The target is a helical hairpin domain-containing protein from Lactococcus raffinolactis, possibly just one domain of it: MSHDNQHLVLHKNQYISKLDQIIKDFEYLSLKGVSTGQQFSDLKKQFEKQVHETEKELSVLDEKISCLNKIISAIDGLSSDDLRKVETSEAILSDLKIDKSTKRGDLNKTIEEVKFERQVLNEQFHDIVEKYKTYQGVKENVRDRENDTIKNKEVKR

The starting design is an 88-residue minibinder: GEEEEEEELMELLIDDLGDAIEVLTKILKAFIKAAEGEEEEEEEDEEEEKEFLFFFNIEGFYKFAKKIKKFFLKLFDAIEKKKKKRRR

Folding the sequences together gives this model.
């Protein structure tokens, strides 16, 4: 039996598999309501904007938590036996315009509220990133098909 | 011989399928190109591709790609059935 027939069957199967992947990519874009190249570009920009805005909001919440922890540490420092630590703590609270009588429990409540807000936002961030990865998968499939076409043309018998 | 003619037909069908895949890949690439934000890359062929994409949409290409697959599978199946009859 001819080995050329075996090569032809392999090439056929490879091309059918690539065509199946192309069909899946068109199906994905059709289900997302993308009809034109402009709509595909808009979808990319929408994902990038959402990722950027969410990352910025997470950073703001992290800074708020950091600041609240610094305030709590300074309030705890007011009760120190070390006079230098008391003076440093007073300076920190003065710089942040925080009343020395502020209750530690109120600050703990505020931190927990900010942490909860951060948790919700972080879950939204993961959802956005997952959808963006699916979008990028379409781009990767197109690149892979172009490279394989070049390789297949070099096989001659 | 008859076996050699079937191999030549098979090669022609595989080449045609490869050409169809190349066209469909270029169509997908055209849809993706604008999403990468490339504005400084000017190409005269790009203008023709935009006009072509204006007349077609993704759902149409989805149906077209499925018809292409069905067409080639039918032809490949016919060749396989002919080979089985010769072997007996």
């Amino acid at each position: 039996m001819s080995h050329d027939n075996q090569h032809l069957v392999l090439h056929k199967n490879q091309y059918i598999s690539k065509l199946d992947q192309i069909i899946k990519d068109f199906e994905y874009l059709s289900l997302k309501g993308v009809s034109t190249g402009q709509q595909f570009s808009d979808l990319k920009k929408q994902f990038e904007k959402q990722v950027h805005e969410t990352e910025k909001e997470l950073s703001v919440l992290d800074e708020k938590i950091s600041c609240l922890n610094k305030i709590i540490s300074a309030i705890d420092g007011l009760s120190s036996d070390d006079l230098r630590k008391v003076e440093t703590s007073e300076a920190i609270l003065s710089d942040l315009k925080i009343d020395k009588s502020t209750k530690r429990g109120d600050l703990n409540k505020t931190i927990e509220e900010v942490k909860f807000e951060r948790q919700v936002l972080n879950e939204q961030f993961h959802d956005i990133v997952e959808k963006y990865k699916t979008y990028q998968g379409v781009k990767e499939n197109v690149r892979d098909r172009e490279n394989d076409t070049i390789k297949n043309k070099e096989v001659k018998r | 011989g008859e076996e050699e003619e079937e191999e030549e037909l098979m090669e022609l069908l595989i080449d045609d399928l490869g050409d169809a895949i190349e066209v469909l890949t270029k169509i997908l690439k055209a849809f993706i190109k604008a999403a990468e934000g490339e504005e400084e890359e000017e190409e005269e062929d790009e203008e023709e591709e935009k006009e072509f994409l204006f007349f077609f949409n993704i759902e149409g290409f989805y149906k077209f790609a499925k018809k292409i697959k069905k067409f080639f599978l039918k032809l490949f199946d016919a060749i396989e059935k002919k080979k089985k009859k010769r072997r007996r």

Two binder helices lie along the target's helical stretch from N5 to S30. The first also reaches the target's V34–T36 loop, F40, and the region around V142. All structures and binding outcomes here are computed predictions, with nothing measured in the lab. Each mutant is compared with the working design, the best so far. Substitutions and unlabelled residues belong to the binder.

What does K29R+K83N do to predicted affinity? K29 forms a salt bridge with target E146, and K83 grazes target N5.

Result: Nothing meaningful, and the working design stays. R29 rests against target E146 without the bridge, while N83 has no lasting contact. Neither original interaction seems essential.

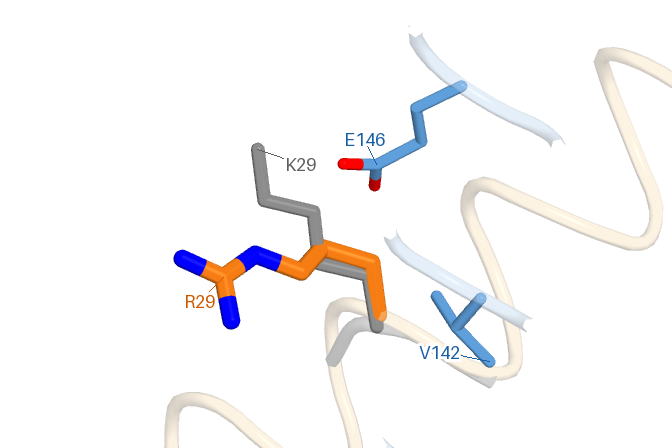
K29R beside target V142 and E146, with the old side chain gray, the new one orange and target residues blue. The close-ups each come from a single predicted structure, whose polar contacts are dashed; the text follows the consensus of the predictions, so the two can differ.

Claim: F31Y+K66W+F76W and the working design are predicted to bind about equally. True or false? F31 lies against target T36 and G37, K66 against target I23, and F76 against target K12.

Result: True, so nothing is carried forward. The new rings keep those partners, and W76 also reaches target L8. These positions appear to accept extra bulk without profiting from it.

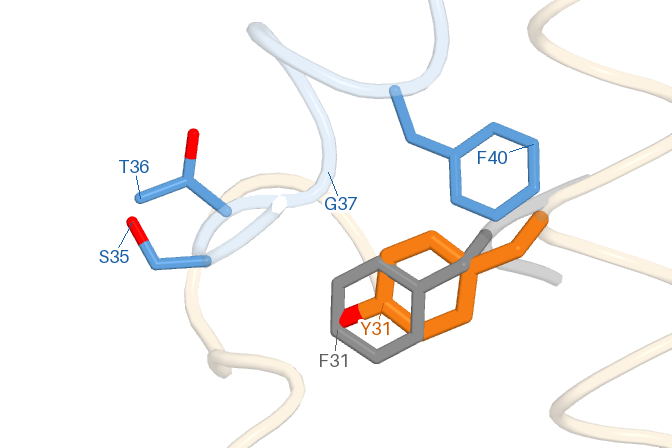
F31Y with target S35, T36, G37 and F40.

With L24H+R87Q, is modelled binding tightened or loosened? L24 sits against target I22 and F26, while R87 brushes target M1.

Result: Loosened, by the look of it, and the mutant is dropped. H24 keeps the same neighbours, and Q87 makes no consistent contact. A polar ring probably suits this greasy patch less well than leucine, though the two substitutions are not separated.

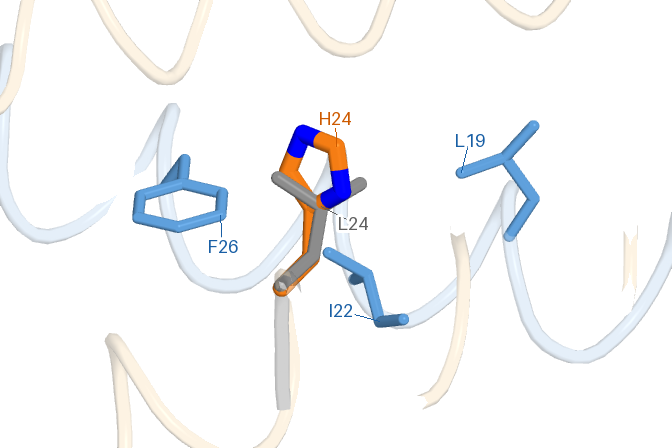
L24H with target L19, I22 and F26.

What consequence does L24Y+I32D+K66Y have for predicted binding? L24 contacts target I22 and F26, I32 nestles among target F40, V138, K139 and V142, and K66 meets target I23.

Result: Binding becomes far weaker, and the mutant is rejected. No reliable bound arrangement emerges, so its contacts cannot be read. D32 is a likely culprit, since burying a charge among hydrophobic groups is costly, and Y24 may crowd its site. Y66 is less suspect because tryptophan was tolerated there.

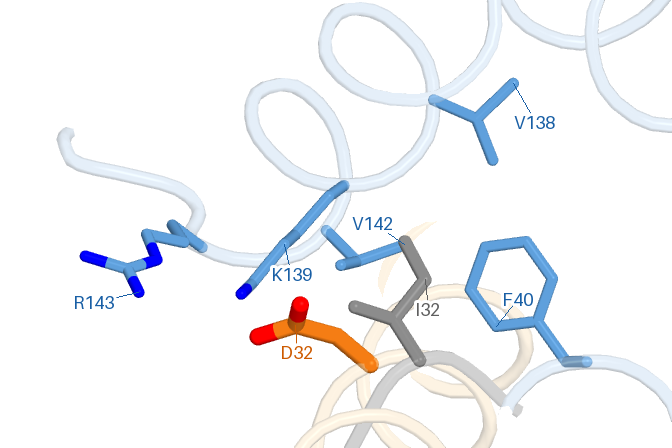
I32D with target F40, V138, K139, V142 and R143.

Would M10E+A34Q+Y62K hurt the binder's predicted grip? M10 rests on target L8 and K12, and A34 skims target G37 and S41. Y62 covers target I23, F26 and E27, hydrogen bonding to the last.

Result: Yes, it would weaken binding, so it is set aside. E10 only grazes target K12, and Q34 meets target G37. K62 loses target I23 and the hydrogen bond. The charged replacements probably give up useful hydrophobic packing.

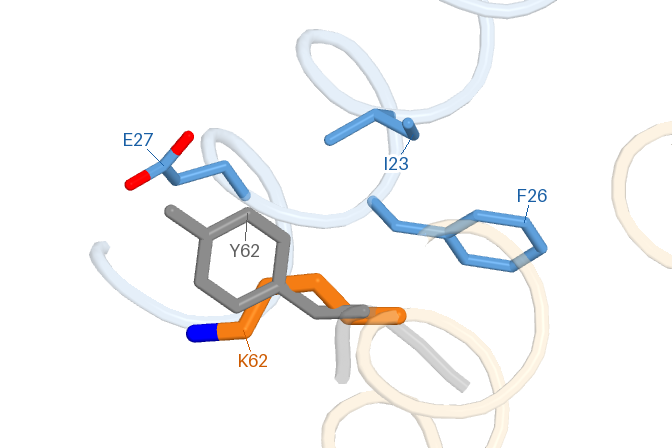
Y62K with target I23, F26 and E27.

What does E7N+F31L+L73T do to computed affinity? E7 hydrogen bonds to target N5 but sits near the like charge of target D4. F31 contacts target T36 and G37, and L73 contacts target I16.

Result: Affinity holds steady, and the working design stands. N7 moves against target L8, while the smaller L31 and T73 only brush the target. Relief of charge repulsion may offset the lighter packing.

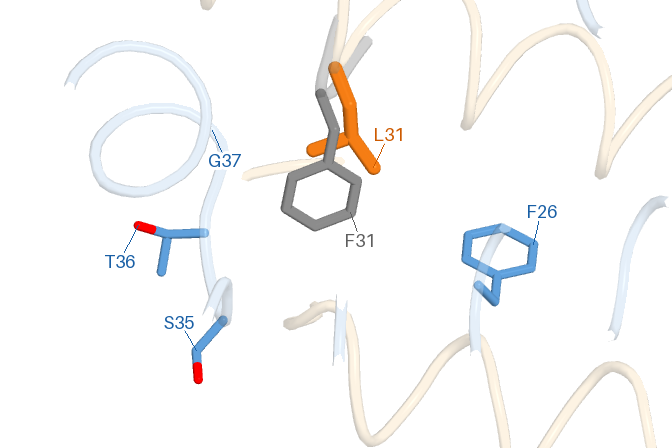
F31L with target F26, S35, T36 and G37.

Claim: L53H+D77N leaves predicted binding about the same. True or false? Neither L53, in the binder's loop, nor D77, in its second helix, touches the target consistently.

Result: False; the mutant binds better in the model and becomes the working design. H53 meets target Q38, a plausible partner for a polar ring, while N77 stays out of contact. F31 also shifts from target G37 toward F40. The new loop contact may help, but an indirect effect of removing the charge at 77 is also possible.

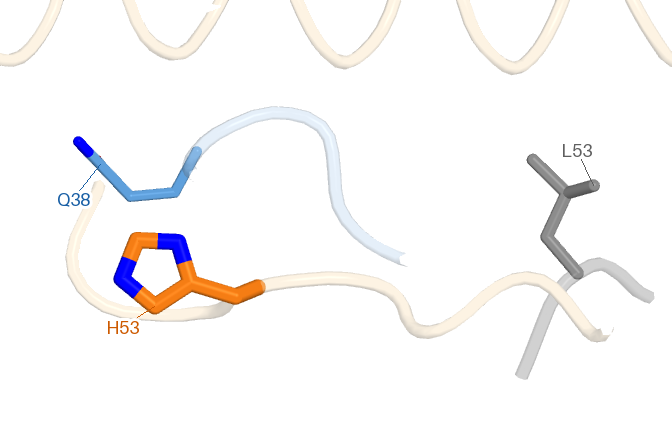
L53H near target Q38, with the old binder laid onto the new pose.

With M10Y+E22D, is predicted binding tightened or loosened? M10 lies on target L8 and K12, and E22 forms a salt bridge with target K153.

Result: Tightened, it appears, and both substitutions are kept. Y10 has the same partners as methionine, while the shorter D22 trades the bridge for a hydrogen bond to target T149. A broad ring may better cover the target's leucine and the hydrocarbon stem of its lysine, though neither substitution is tested alone.

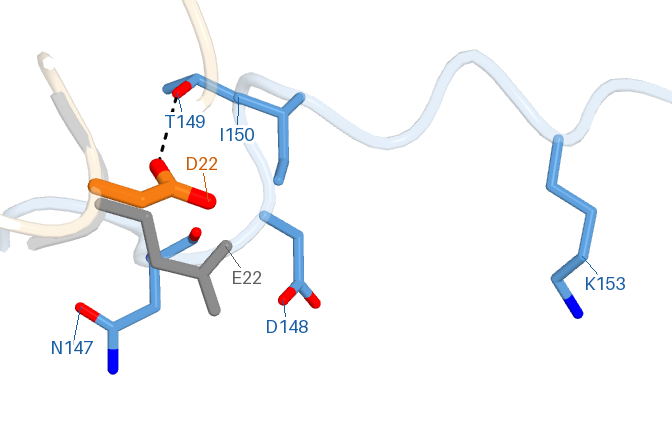
E22D with target N147, D148, T149, I150 and K153.

What consequence does D22S+E38D+K69L have for modelled binding? D22 hydrogen bonds to target T149, and E38 touches target Q38. K69 lies across target L19 and I23 and forms a salt bridge with target D20.

Result: Binding becomes weaker, and the mutant is discarded. S22 barely reaches target T149, D38 moves to target S41, and H53 loses target Q38. L69 contacts target I16, L19 and I23 but cannot pair with a charge. Lysine probably suits this spot because it offers both a greasy stem and a positive tip.

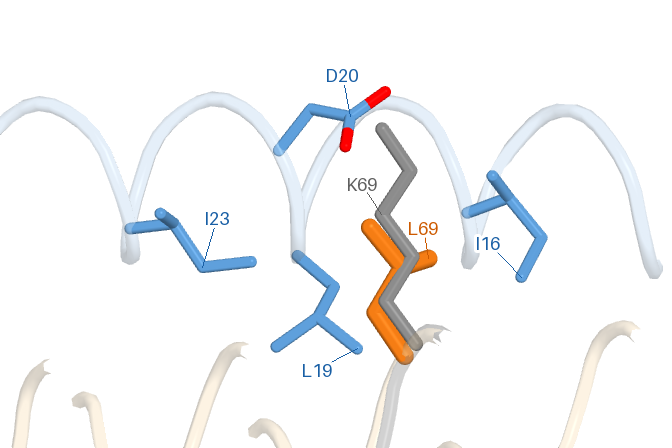
K69L with target I16, L19, D20 and I23.

Would G18E+T25N hurt predicted binding? G18 has only glancing contact with target Y15 and T149, and T25 leans on target R145.

Result: No, binding should hold steady, and the working design is unchanged. E18 meets target Y15 and forms a salt bridge with target K156. N25 hydrogen bonds to target R145 and the backbone of target V142. Some packing disappears elsewhere, including I32 against target F40, which may cancel these gains.

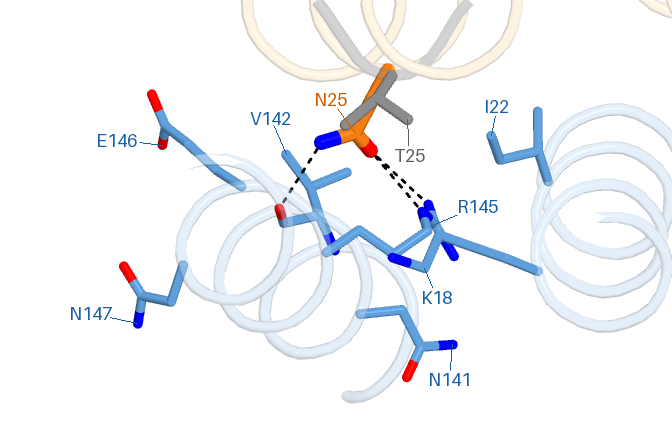
T25N with target K18, I22, V142, R145, E146 and N147.

What does D19K+K29L+F56L do to predicted affinity? D19 has no regular partner. K29 now rests on target V142 and R145, hydrogen bonding to the latter's backbone, and F56 makes a backbone-to-backbone hydrogen bond with target S35.

Result: It lowers it, so the mutant is not kept. K19 remains out of contact, L29 meets target V142 and E146 without hydrogen bonding, and L56 only grazes target S35. I27 also loses target F26, and L28 loses target I22. A loosened loop and poorer central packing may explain the drop, but no single substitution can be blamed.

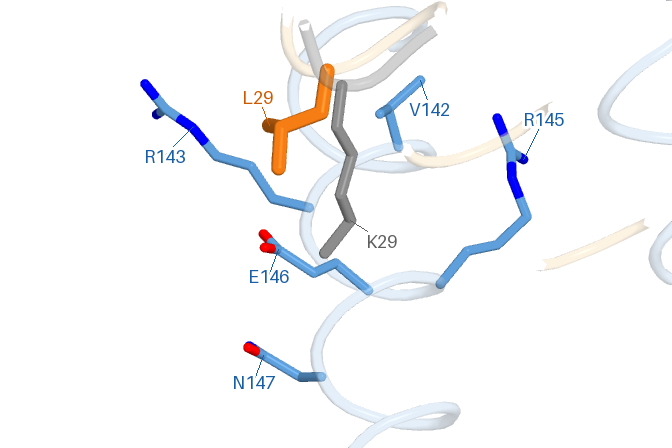
K29L with target V142, R143, R145, E146 and N147.

Claim: T25N+F31L+F61N and the working design are expected to bind about equally. True or false? T25 touches target R145, F31 now spreads over target L29, V34, S35, T36 and F40, and F61 meets target F26.

Result: False; predicted binding improves, and this becomes the working design. N25 touches target I22 and hydrogen bonds to target R145 and N147, as suits an amide. L31 keeps target L29, V34 and T36, and N61 stays against target F26. T25N and F31L each appeared earlier in mutants that brought no gain, so the benefit may depend on F61N or on the combination.

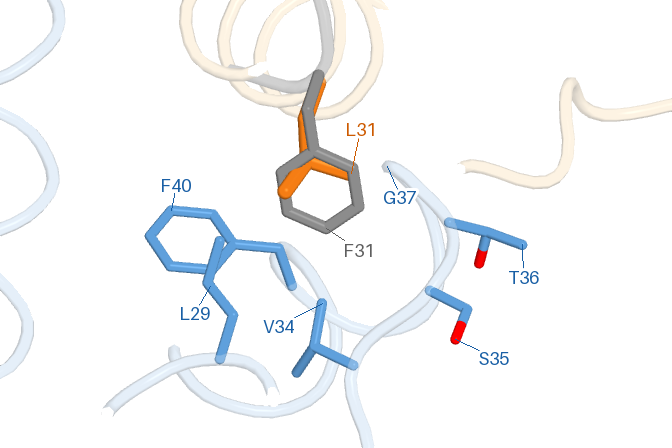
F31L with target L29, V34, S35, T36, G37 and F40.

With I14L+H53F, is computed binding tightened or loosened? I14 sits among target L8, H11, K12 and Y15, and H53 now rests on target T36.

Result: Seemingly neither, and the working design stays. L14 keeps all of isoleucine's partners, and F53 meets target Q38. Either branched hydrophobic residue appears to fit at 14, and 53 does not seem to need a polar ring.

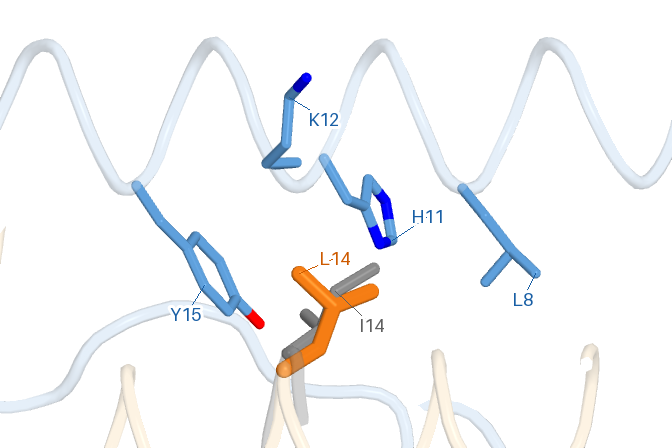
I14L with target L8, H11, K12 and Y15.

What consequence does A34I+E36K have for predicted binding? A34 just brushes target G37, and E36 forms a salt bridge with target R143.

Result: Binding becomes weaker, and the mutant is dropped. The binder shifts on the target: I34 lands on target K139 and V142, K36 has no stable partner, and N25 loses its hydrogen bond to target N147. Placing a positive charge near the target's arginine is a plausible cause, though branching at 34 may contribute.

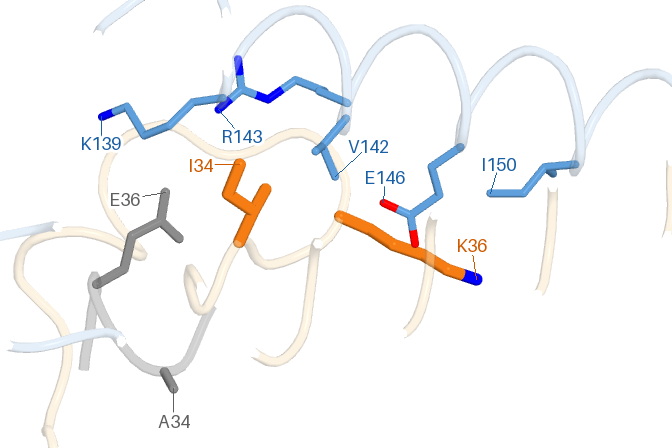
A34I+E36K near target K139, V142, R143 and E146, with the old binder laid onto the new pose.

Would A34M+L73M+K83E hurt the modelled grip? A34 skims target G37, L73 lies on target I16, and K83 hydrogen bonds to target N5.

Result: No, binding should be much the same, and nothing is adopted. M34 still only skims target G37, M73 keeps target I16, and E83 grazes target N5. Flexible methionine seems easily accommodated, and the peripheral hydrogen bond looks dispensable.

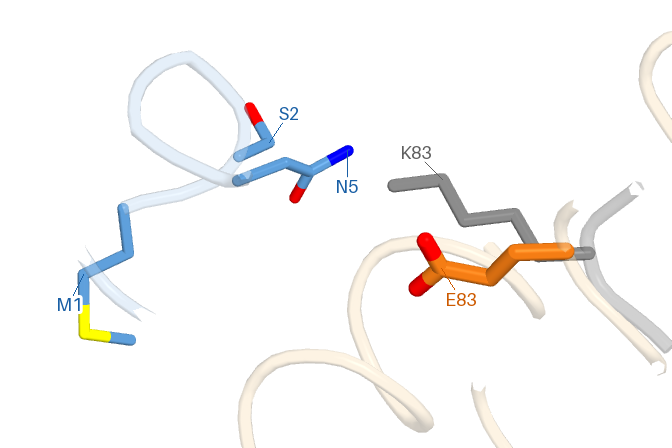
K83E with target M1, S2 and N5.

What does D22E+K29L+H53L do to predicted affinity? D22 now touches target N147, K29 hydrogen bonds to the backbone of target V142, R143 and R145, and H53 rests on target T36.

Result: Nothing meaningful, so the working design remains. E22 touches target T149 and regains its salt bridge with target K153. L29 lies on target V142 and E146, and L53 loses contact. The restored bridge may offset the lost hydrogen bonds, but D22, K29 and H53 all appear replaceable in this setting.

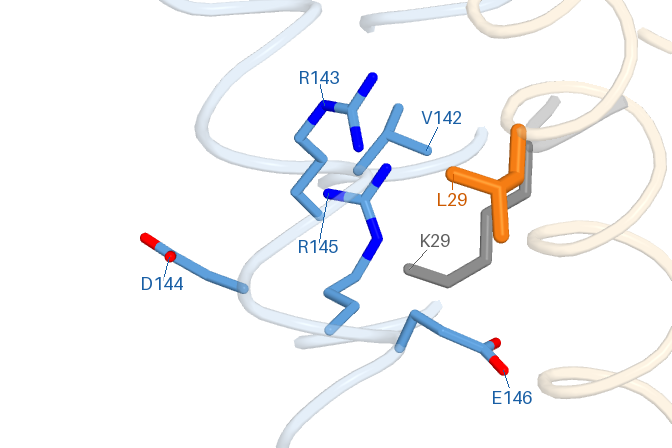
K29L with target V142, R143, D144, R145 and E146.

The best design overall carries M10Y+E22D+T25N+F31L+L53H+F61N+D77N. It is predicted to bind far better than the starting design, and its interface is modelled with confidence.

Final sequence: GEEEEEEELYELLIDDLGDAIDVLNKILKALIKAAEGEEEEEEEDEEEEKEFHFFFNIEGNYKFAKKIKKFFLKLFNAIEKKKKKRRR

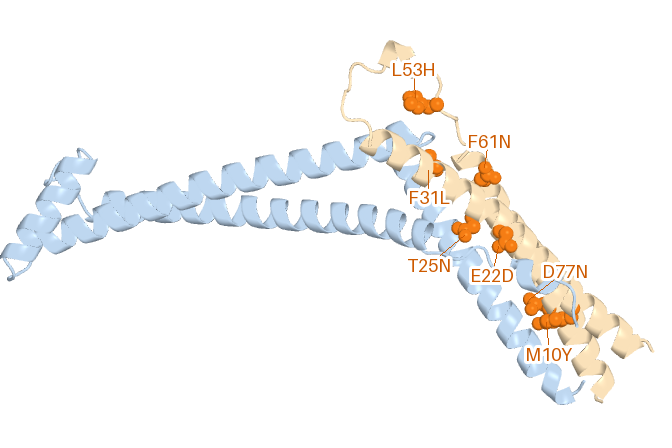
The final complex, with the target pale blue, the binder pale orange and side chains that differ from the start as orange spheres.

For this target, the predictions favor a continuous hydrophobic face. Y10, I14, L17 and I21 follow the target helix from L8 to L19. L24, I27, L28 and I58 gather around target F26, and I32 fits against target F40 and V142. Where the target mixes greasy and charged groups, side chains that serve both appear best: Y62 for target I23, F26 and E27, and K69 for target L19, I23 and D20.

Along the polar edge, the favored design has N25 hydrogen bonding to target R145 and N147, an acidic E36 facing target R143, and the backbone of F56 paired with target S35. Positions 29, 31, 53, 73 and 83 look more forgiving. Since substitutions came in groups, the cautions are inferences: avoid polar rings at 24, an acid at 10 or 32, lysine at 36 or 62, and losing the positive charge at 69. Extra contacts alone do not guarantee better predicted binding.